Student: The target is a DUF3368 domain-containing protein from unclassified Candidatus Bathyarchaeota: MSASSDAGPLIWLARCGNLRLLEKLYSGIVIPEAVYEEAVTRGIEEGYEDALIIRGAVEAGWIRVLKPSGRFMDEVKAGERRRGVELGEGEREAMALALMEGARAFLTDDEDAHRAGVSLGLEPWGVLHVILVSVRGRLMDKRQVRVALGKMLEGGFWLSPGIIHGFHEALDKL

The starting minibinder is: MSKEESREFLKAIARGIARYRRRRRERGDEDDEEEDEEDARDLRYLIRMMGPFDDDEIDEILALL

A model of the two together, with the target as the first chain:
């Protein structure tokens, strides 16, 4: 089963050293040029090592850069109107690719993109969901999840202190 | 993870937050309404990111706080 993605999940997973989880969980990842520009081209220009990791995945062929057709872009814009949201171009294009490729999964950490995706019949998933699925699939152990979360928080992924406490307690019981 | 497994994990998070709040109160610390509001907002966000949960399902989990 393939998935599309916006830039956020790619960046967060690469930053915590876990981009290859996507290769193991999905038959392929498709992204639009806008997402490649954001996650790879601009990241390299700004000196971010995670951009090089993502570029390597594209060069290896398990992340593919595609262009959505206008038909699917129109469908996404209709979904935006139904939910009263305004999406970034990369998010819009990534959802259109999911529809075009018949992929149900769409990786995003943006609430508006999540709501629009649901209205289009997609299954939007955040980066923390990907990490937790990886624990259940035995691709990561609990210690690795704690390390990954810590790296994400250091890099600017925001969760309140209560959530962080609750997450660790829930992980203990998993 | 199935939707049901995600729900149980999210409920465990909510219960962990409730325990964190209770321990804070038992230490004699004053309640922090702003932090409590941040927890609820962030948990709602997390529930949404973890599956196709509707508003009723989200509210059910938030009620554990």
């Amino acid at each position: 089963m393939s998935a599309s993605s916006d830039a956020g999940p790619l960046i967060w997973l690469a930053r915590c050293g876990n981009l290859r989880l996507l290769e193991k969980l999905y038959s392929g990842i498709v992204i639009p040029e806008a997402v490649y520009e954001e996650a790879v081209t601009r990241g390299i220009e700004e000196g971010y090592e995670d951009a090089l990791i993502i570029r390597g995945a594209v060069e290896a062929g398990w992340i593919r850069v595609l262009k959505p057709s206008g038909r699917f872009m129109d469908e996404v814009k209709a979904g935006e109107r139904r939910r009263g949201v305004e999406l970034g171009e990369g998010e819009r294009e990534a959802m259109a690719l999911a529809l075009m490729e018949g992929a149900r999964a769409f990786l995003t950490d943006d609430e508006d993109a999540h709501r629009a995706g649901v209205s289009l019949g997609l299954e939007p998933w955040g980066v923390l969901h990907v990490i937790l699925v990886s624990v259940r699939g035995r691709l990561m152990d609990k210690r690795q999840v704690r390390v990954a979360l810590g790296k994400m928080l250091e890099g600017g992924f925001w969760l309140s202190p209560g959530i962080i406490h609750g997450f660790h307690e829930a992980l203990d019981k998993l | 993870m199935s939707k049901e497994e995600s729900r149980e994990f999210l409920k465990a998070i909510a219960r962990g937050i409730a325990r964190y709040r209770r321990r804070r109160r038992e230490r004699g610390d004053e309640d922090d309404e702003e932090e409590d509001e941040e927890d609820a907002r962030d948990l709602r966000y997390l529930i949404r990111m973890m599956g196709p949960f509707d508003d009723d399902e989200i509210d059910e989990i938030l009620a554990l706080l």

Where do they meet?

Tutor: Binder helix 1 lies along the target's G162 to L174 and reaches L132. Helix 2 runs past the target's S160, I163 and L128 towards D109, E111 and H114. Every structure and outcome here is computed, not measured.

Student: The first round changes the binder with R19F, E35S and R48Y. R19 and R48 form salt bridges with target E169 and E111, while E35 grazes P161 and G162. Does this favour binding?

Tutor: It is predicted to disfavour binding strongly. Y48 rests on the target's E111, H114 and R115, but F19 and S35 find no steady partner. Both bridges go, as does binder R23's to E169, which may be costly together. The start remains the running best.

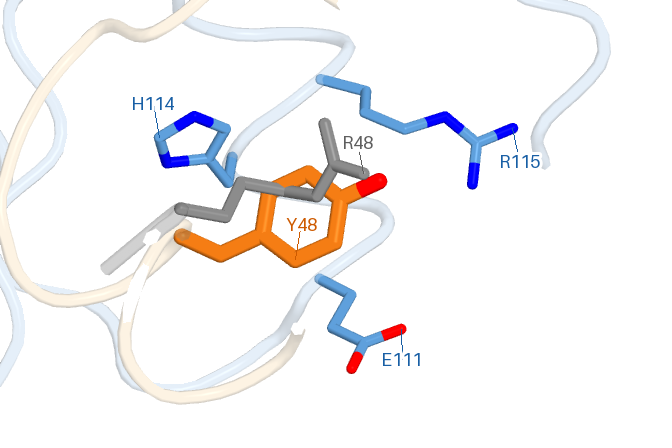
R48Y beside target E111, H114 and R115, with the old side chain grey, the new orange and target residues blue. Dashes in these pictures mark polar contacts in a single prediction; the discussion ignores those that don't recur across predictions.

Student: A12 sits against target A170. Where does A12V land relative to the running best?

Tutor: Below it, in the predictions. Valine also reaches target K173, but R23 loses its bridge. A branched side chain may crowd this close approach between helices.

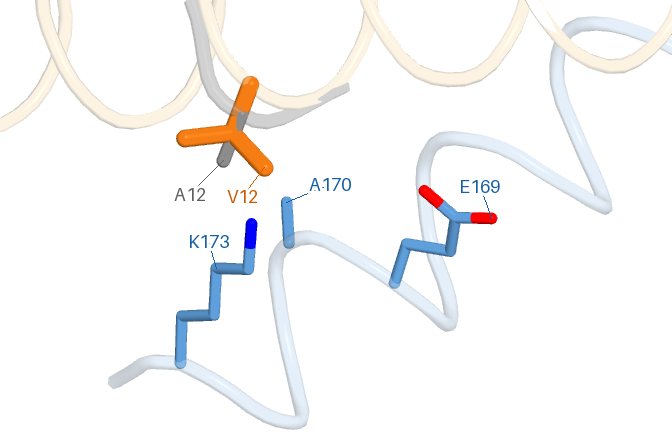
A12V with target E169, A170 and K173.

Student: Do F9H, I13P and M49Q reduce binding? F9 contacts target L132, F167, A170 and L174; I13 contacts G166 and F167; M49 lies on D109, E111 and H114.

Tutor: Yes, predicted binding falls sharply, and no reliable pose emerges. Two hydrophobic side chains turn polar and a proline interrupts helix 1, so any could be responsible.

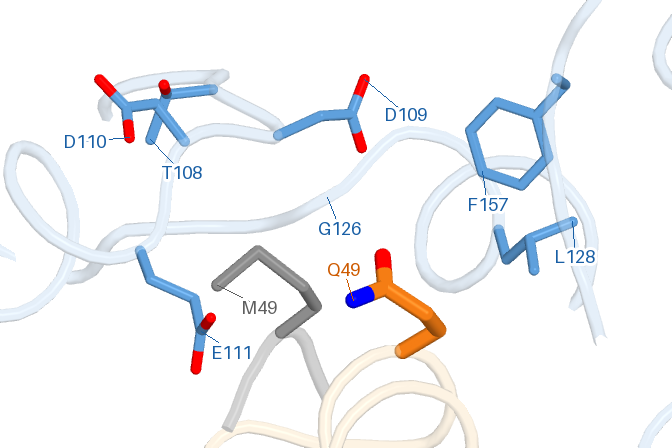
M49Q, laid onto the earlier pose, near target D109, E111, G126 and F157.

Student: Y20 covers target G162 and H165. Is Y20G favourable?

Tutor: It is predicted to be unfavourable. Glycine keeps neither contact, and R23's bridge disappears. Losing the ring and loosening the helix probably both matter.

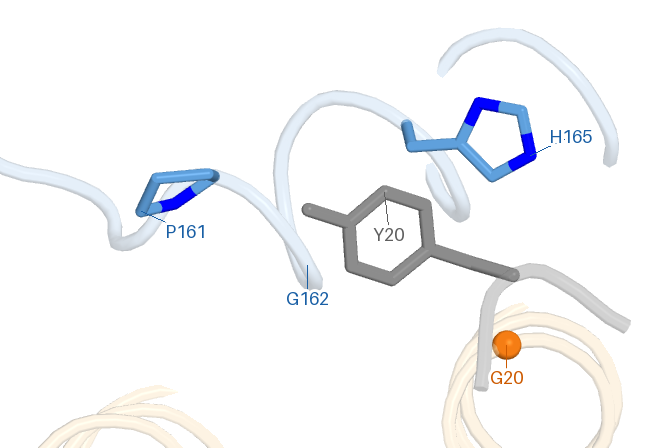
Y20G with target P161, G162 and H165.

Student: L43 touches target I163. Where does L43F land?

Tutor: On par in the predictions, so leucine stays. The ring meets the same I163, apparently doing the same job, although binder D39 loses its hydrogen bond to target G162.

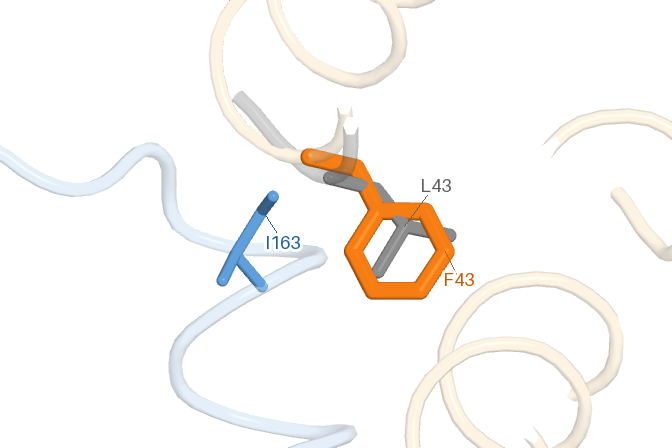
L43F with target I163.

Student: M50 lies against target H129 and L132. Does M50H reduce binding?

Tutor: Yes, predicted binding drops. Histidine keeps both neighbours and adds L128, but a rigid, polar ring may suit these leucines less than flexible methionine does.

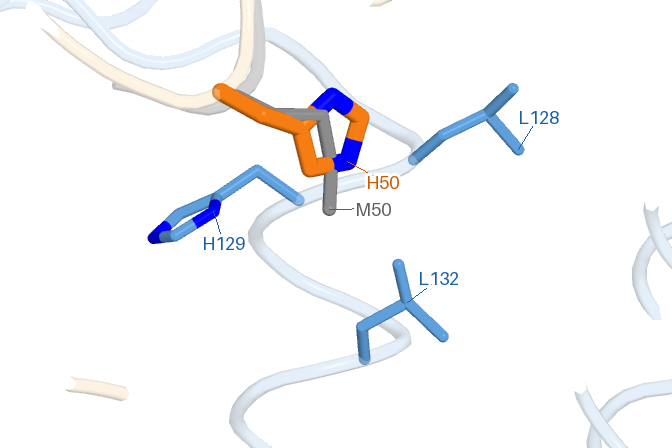
M50H with target L128, H129 and L132.

Student: Back at L43, beside target I163, does L43Q favour binding?

Tutor: It is expected to disfavour it. Glutamine still touches I163, but its amide is probably a poor partner for a hydrocarbon. D39's bond goes again, though L43F lost that without penalty.

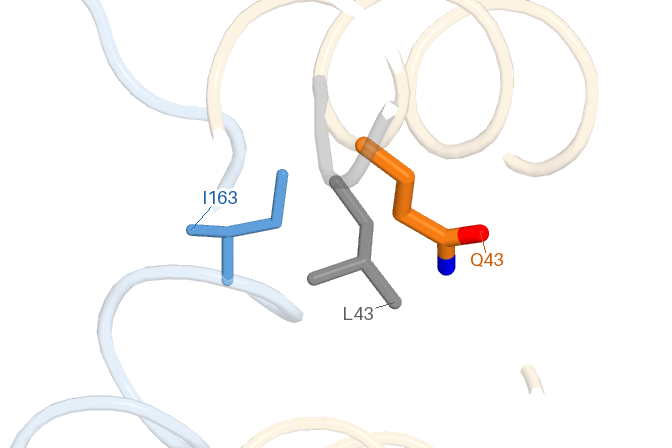
L43Q with target I163.

Student: S6 only brushes target H129. Where does S6K land?

Tutor: Above the running best in the predictions, so K6 is carried forward. Lysine also just brushes H129, leaving the gain unexplained by contacts. It may help by favouring a helix more than serine does.

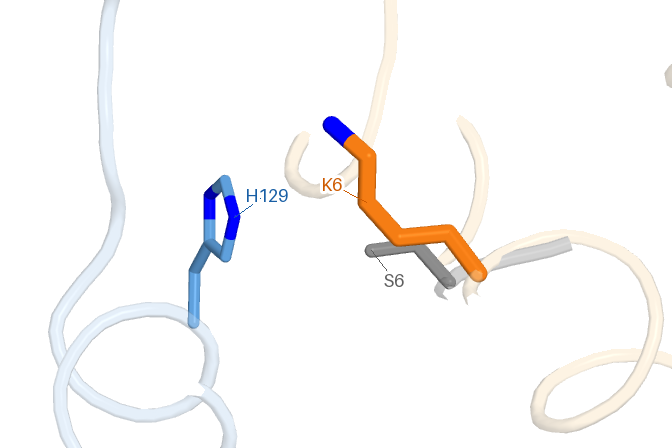
S6K with target H129.

Student: Next come I13V, D42S and Y45W. I13 meets target G166 and F167, D42 hydrogen-bonds to S160 and touches I163, and Y45 bonds to D109's backbone and touches E111. Do they reduce binding?

Tutor: No, they increase predicted binding, and all are kept. V13 meets G166 and A170, while S42 keeps I163 without the hydrogen bonds. W45 retains its bond and spreads over D109, E111, L128 and F157. That broader coverage is a plausible cause, but no change is isolated.

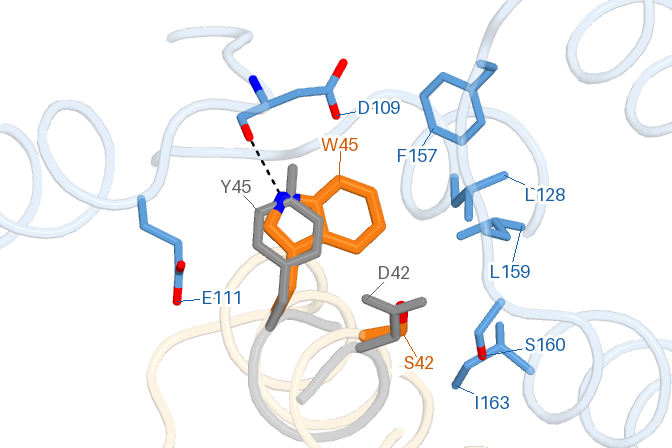
Y45W and D42S with target D109, E111, L128, F157, S160 and I163.

Student: K6 now rests on target H129. Does K6F favour binding?

Tutor: The predictions show no clear effect, so lysine stays. Phenylalanine adds target L132 and V133, but extra hydrophobic contact here seems to buy little.

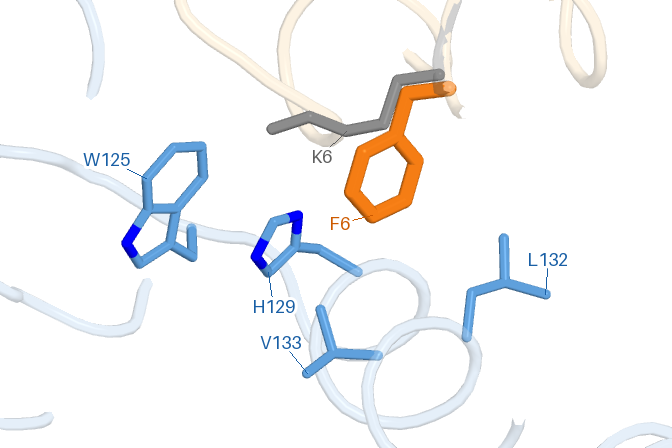
K6F with target H129, L132 and V133.

Student: R48 bridges to target E111, and its backbone bonds to H114. Where does R48L land?

Tutor: On par, as modelled, and arginine stays. Leucine keeps the backbone bond and leans on E111 and R115. The salt bridge looks replaceable.

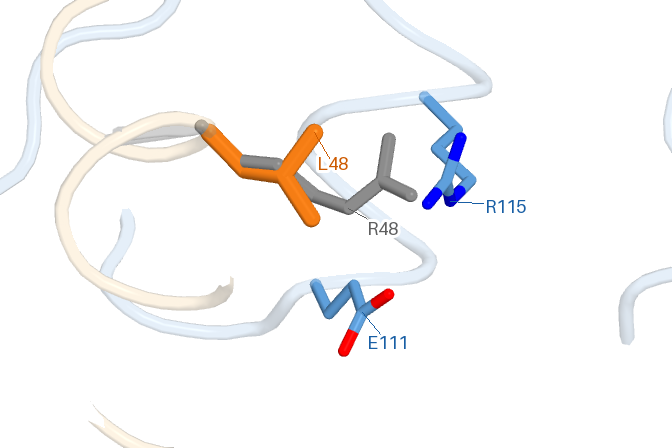
R48L with target E111 and R115.

Student: L46 contacts target L128. Does L46E reduce binding?

Tutor: Yes, predicted binding weakens. The pose shifts, and glutamate meets L159 and I163 and hydrogen-bonds to S160. Binder F9 loses target F167. The new bonds probably cannot repay placing a charge among hydrophobic residues.

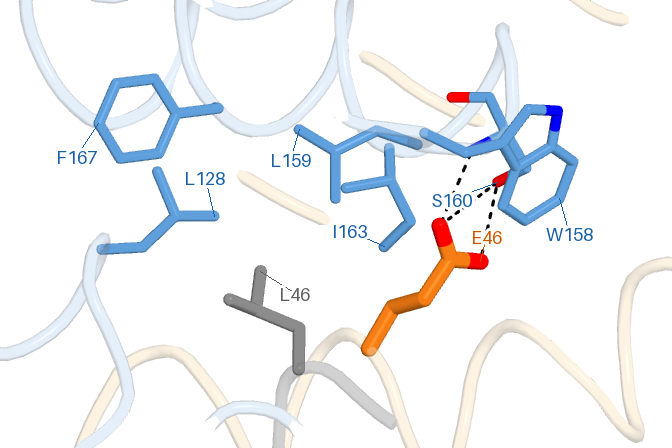
L46E with target L128, L159, S160, I163 and F167.

Student: R19 pairs with target E169 but sits near the positive K173. Does R19K favour binding?

Tutor: It is predicted neither to help nor to hurt, and arginine stays. Lysine keeps the bridge without the close approach to K173, so either positive residue seems adequate.

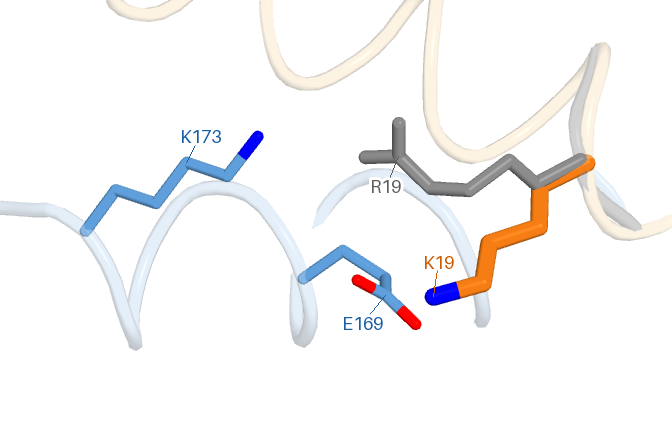
R19K with target E169 and K173.

Student: Where does the variant with Y20M, M50F and G51K land? Y20 covers target P161, G162 and H165, M50 meets H129 and L132, and G51 skims H114 and W125.

Tutor: Below the running best, by prediction. M20 loses P161, F50 adds L128, K51 reaches V118, and binder P52 leaves target W125. A ring at 50 again accompanies a drop, but the blame cannot be separated.

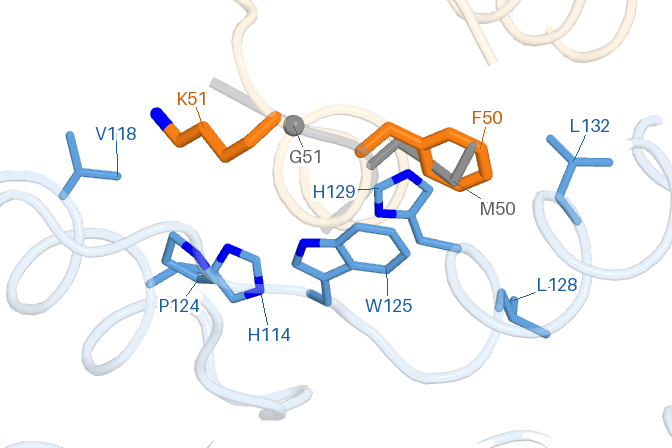
M50F and G51K with target V118, W125, L128, H129 and L132.

Student: Does L43V, at the contact with target I163, reduce binding?

Tutor: Yes, predicted binding declines. Valine still touches I163, but it is shorter and less suited to helices. Taken with phenylalanine and glutamine, this suggests 43 needs both size and hydrophobicity.

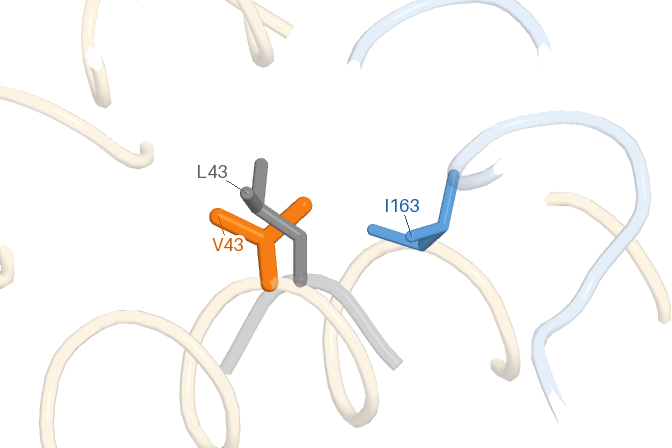
L43V with target I163.

Student: I17 contacts target G162 and I163. Does I17A favour binding?

Tutor: It does in the predictions, and A17 joins the running best. Alanine touches only G162, while binder V13 gains target F167, and E38 and S42 gain W158. Less bulk may let the helices settle more comfortably, although W45 loses L128.

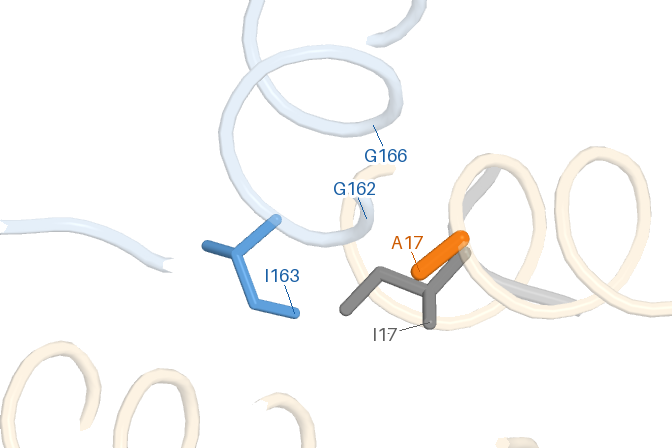
I17A with target G162, I163 and G166.

Student: R41 hardly reaches target W158. Where does R41K land?

Tutor: Level in the predictions, so arginine stays. Lysine has no steady contact, and there was probably little to lose.

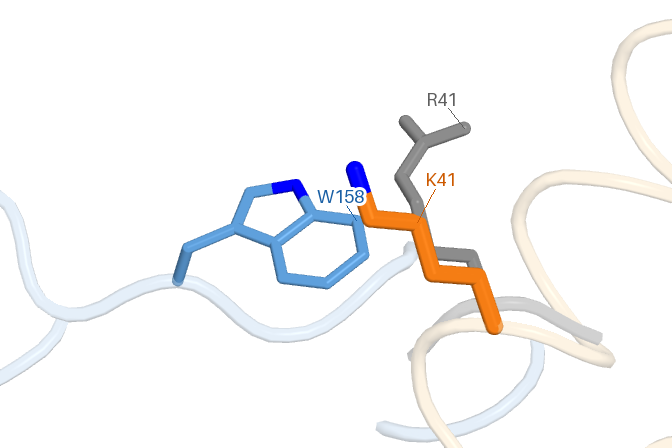
R41K with target W158.

Student: Do G16D, S42T and L46A reduce binding? G16 skims target H165, G166 and E169. S42 meets W158 and I163 and bonds to S160's backbone, and L46 touches L128.

Tutor: Yes, the predicted loss is large. D16 bridges to target K173 but presses on G166 and the negative E169, which loses its bridge to R19. T42 gives up the S160 bond, and A46 loses contact. Each could contribute.

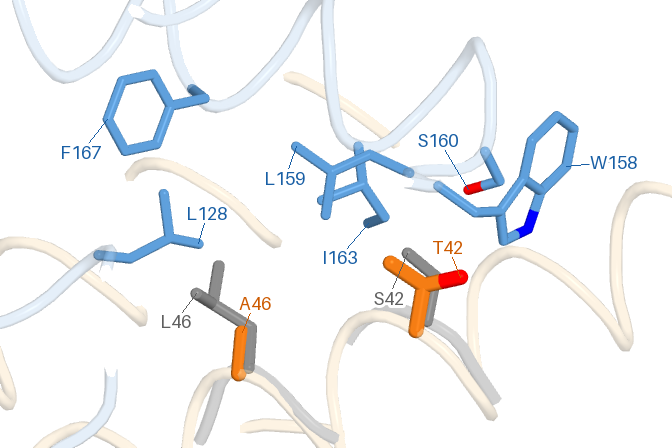
S42T and L46A with target L128, W158, L159, S160 and I163.

Student: F9 nestles among target L132, F167, A170, L171 and L174. Does F9Y favour binding?

Tutor: Predicted binding is about the same, so phenylalanine stays. Tyrosine keeps those neighbours and hydrogen-bonds to F167's backbone, perhaps just offsetting the cost of burying its hydroxyl.

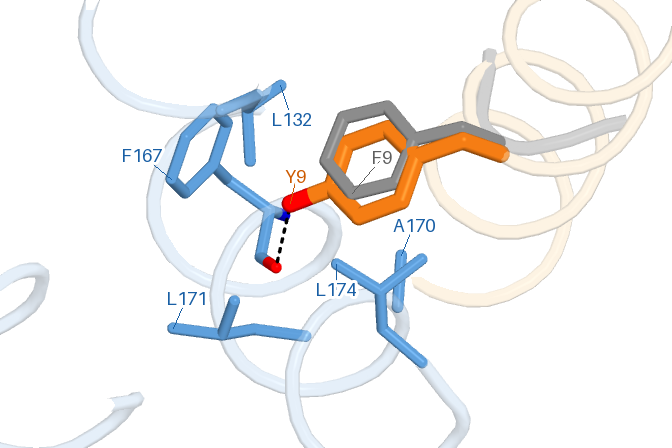
F9Y with target L132, F167, A170, L171 and L174.

Student: Which design is best overall?

Tutor: The one carrying S6K, I13V, I17A, D42S and Y45W. It is predicted to bind far better than the start, with a confidently modelled interface: MSKEEKREFLKAVARGAARYRRRRRERGDEDDEEEDEEDARSLRWLIRMMGPFDDDEIDEILALL

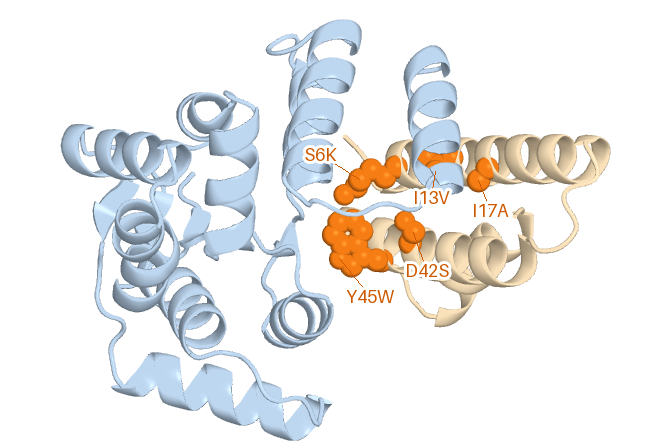
The final complex, target pale blue and binder pale orange, with side chains that differ from the start as orange spheres.

Student: So what does this target want from a binder?

Tutor: On helix 1, the predictions favour an aromatic ring at 9 in the hydrophobic patch around target F167, alanine at 12 and 17 where the helices run close, and tyrosine at 20 over G162 and H165. Lysine or phenylalanine suits 6, and either positive residue at 19 pairs with target E169.

On helix 2, they favour leucine or phenylalanine at 43 against target I163, leucine at 46 against L128, and methionine at 50 against H129 and L132. Tryptophan at 45 is supported only together with V13 and S42. M49 lies over the target's D109 and G126, though it is never changed alone, while 41 and 48 tolerate the substitutions tried singly.

They argue against polar or charged side chains at 43, 46 and 50, valine at 12 or 43, and glycine at 20. Extra contacts alone are a poor guide, since fit and chemistry appear to matter more.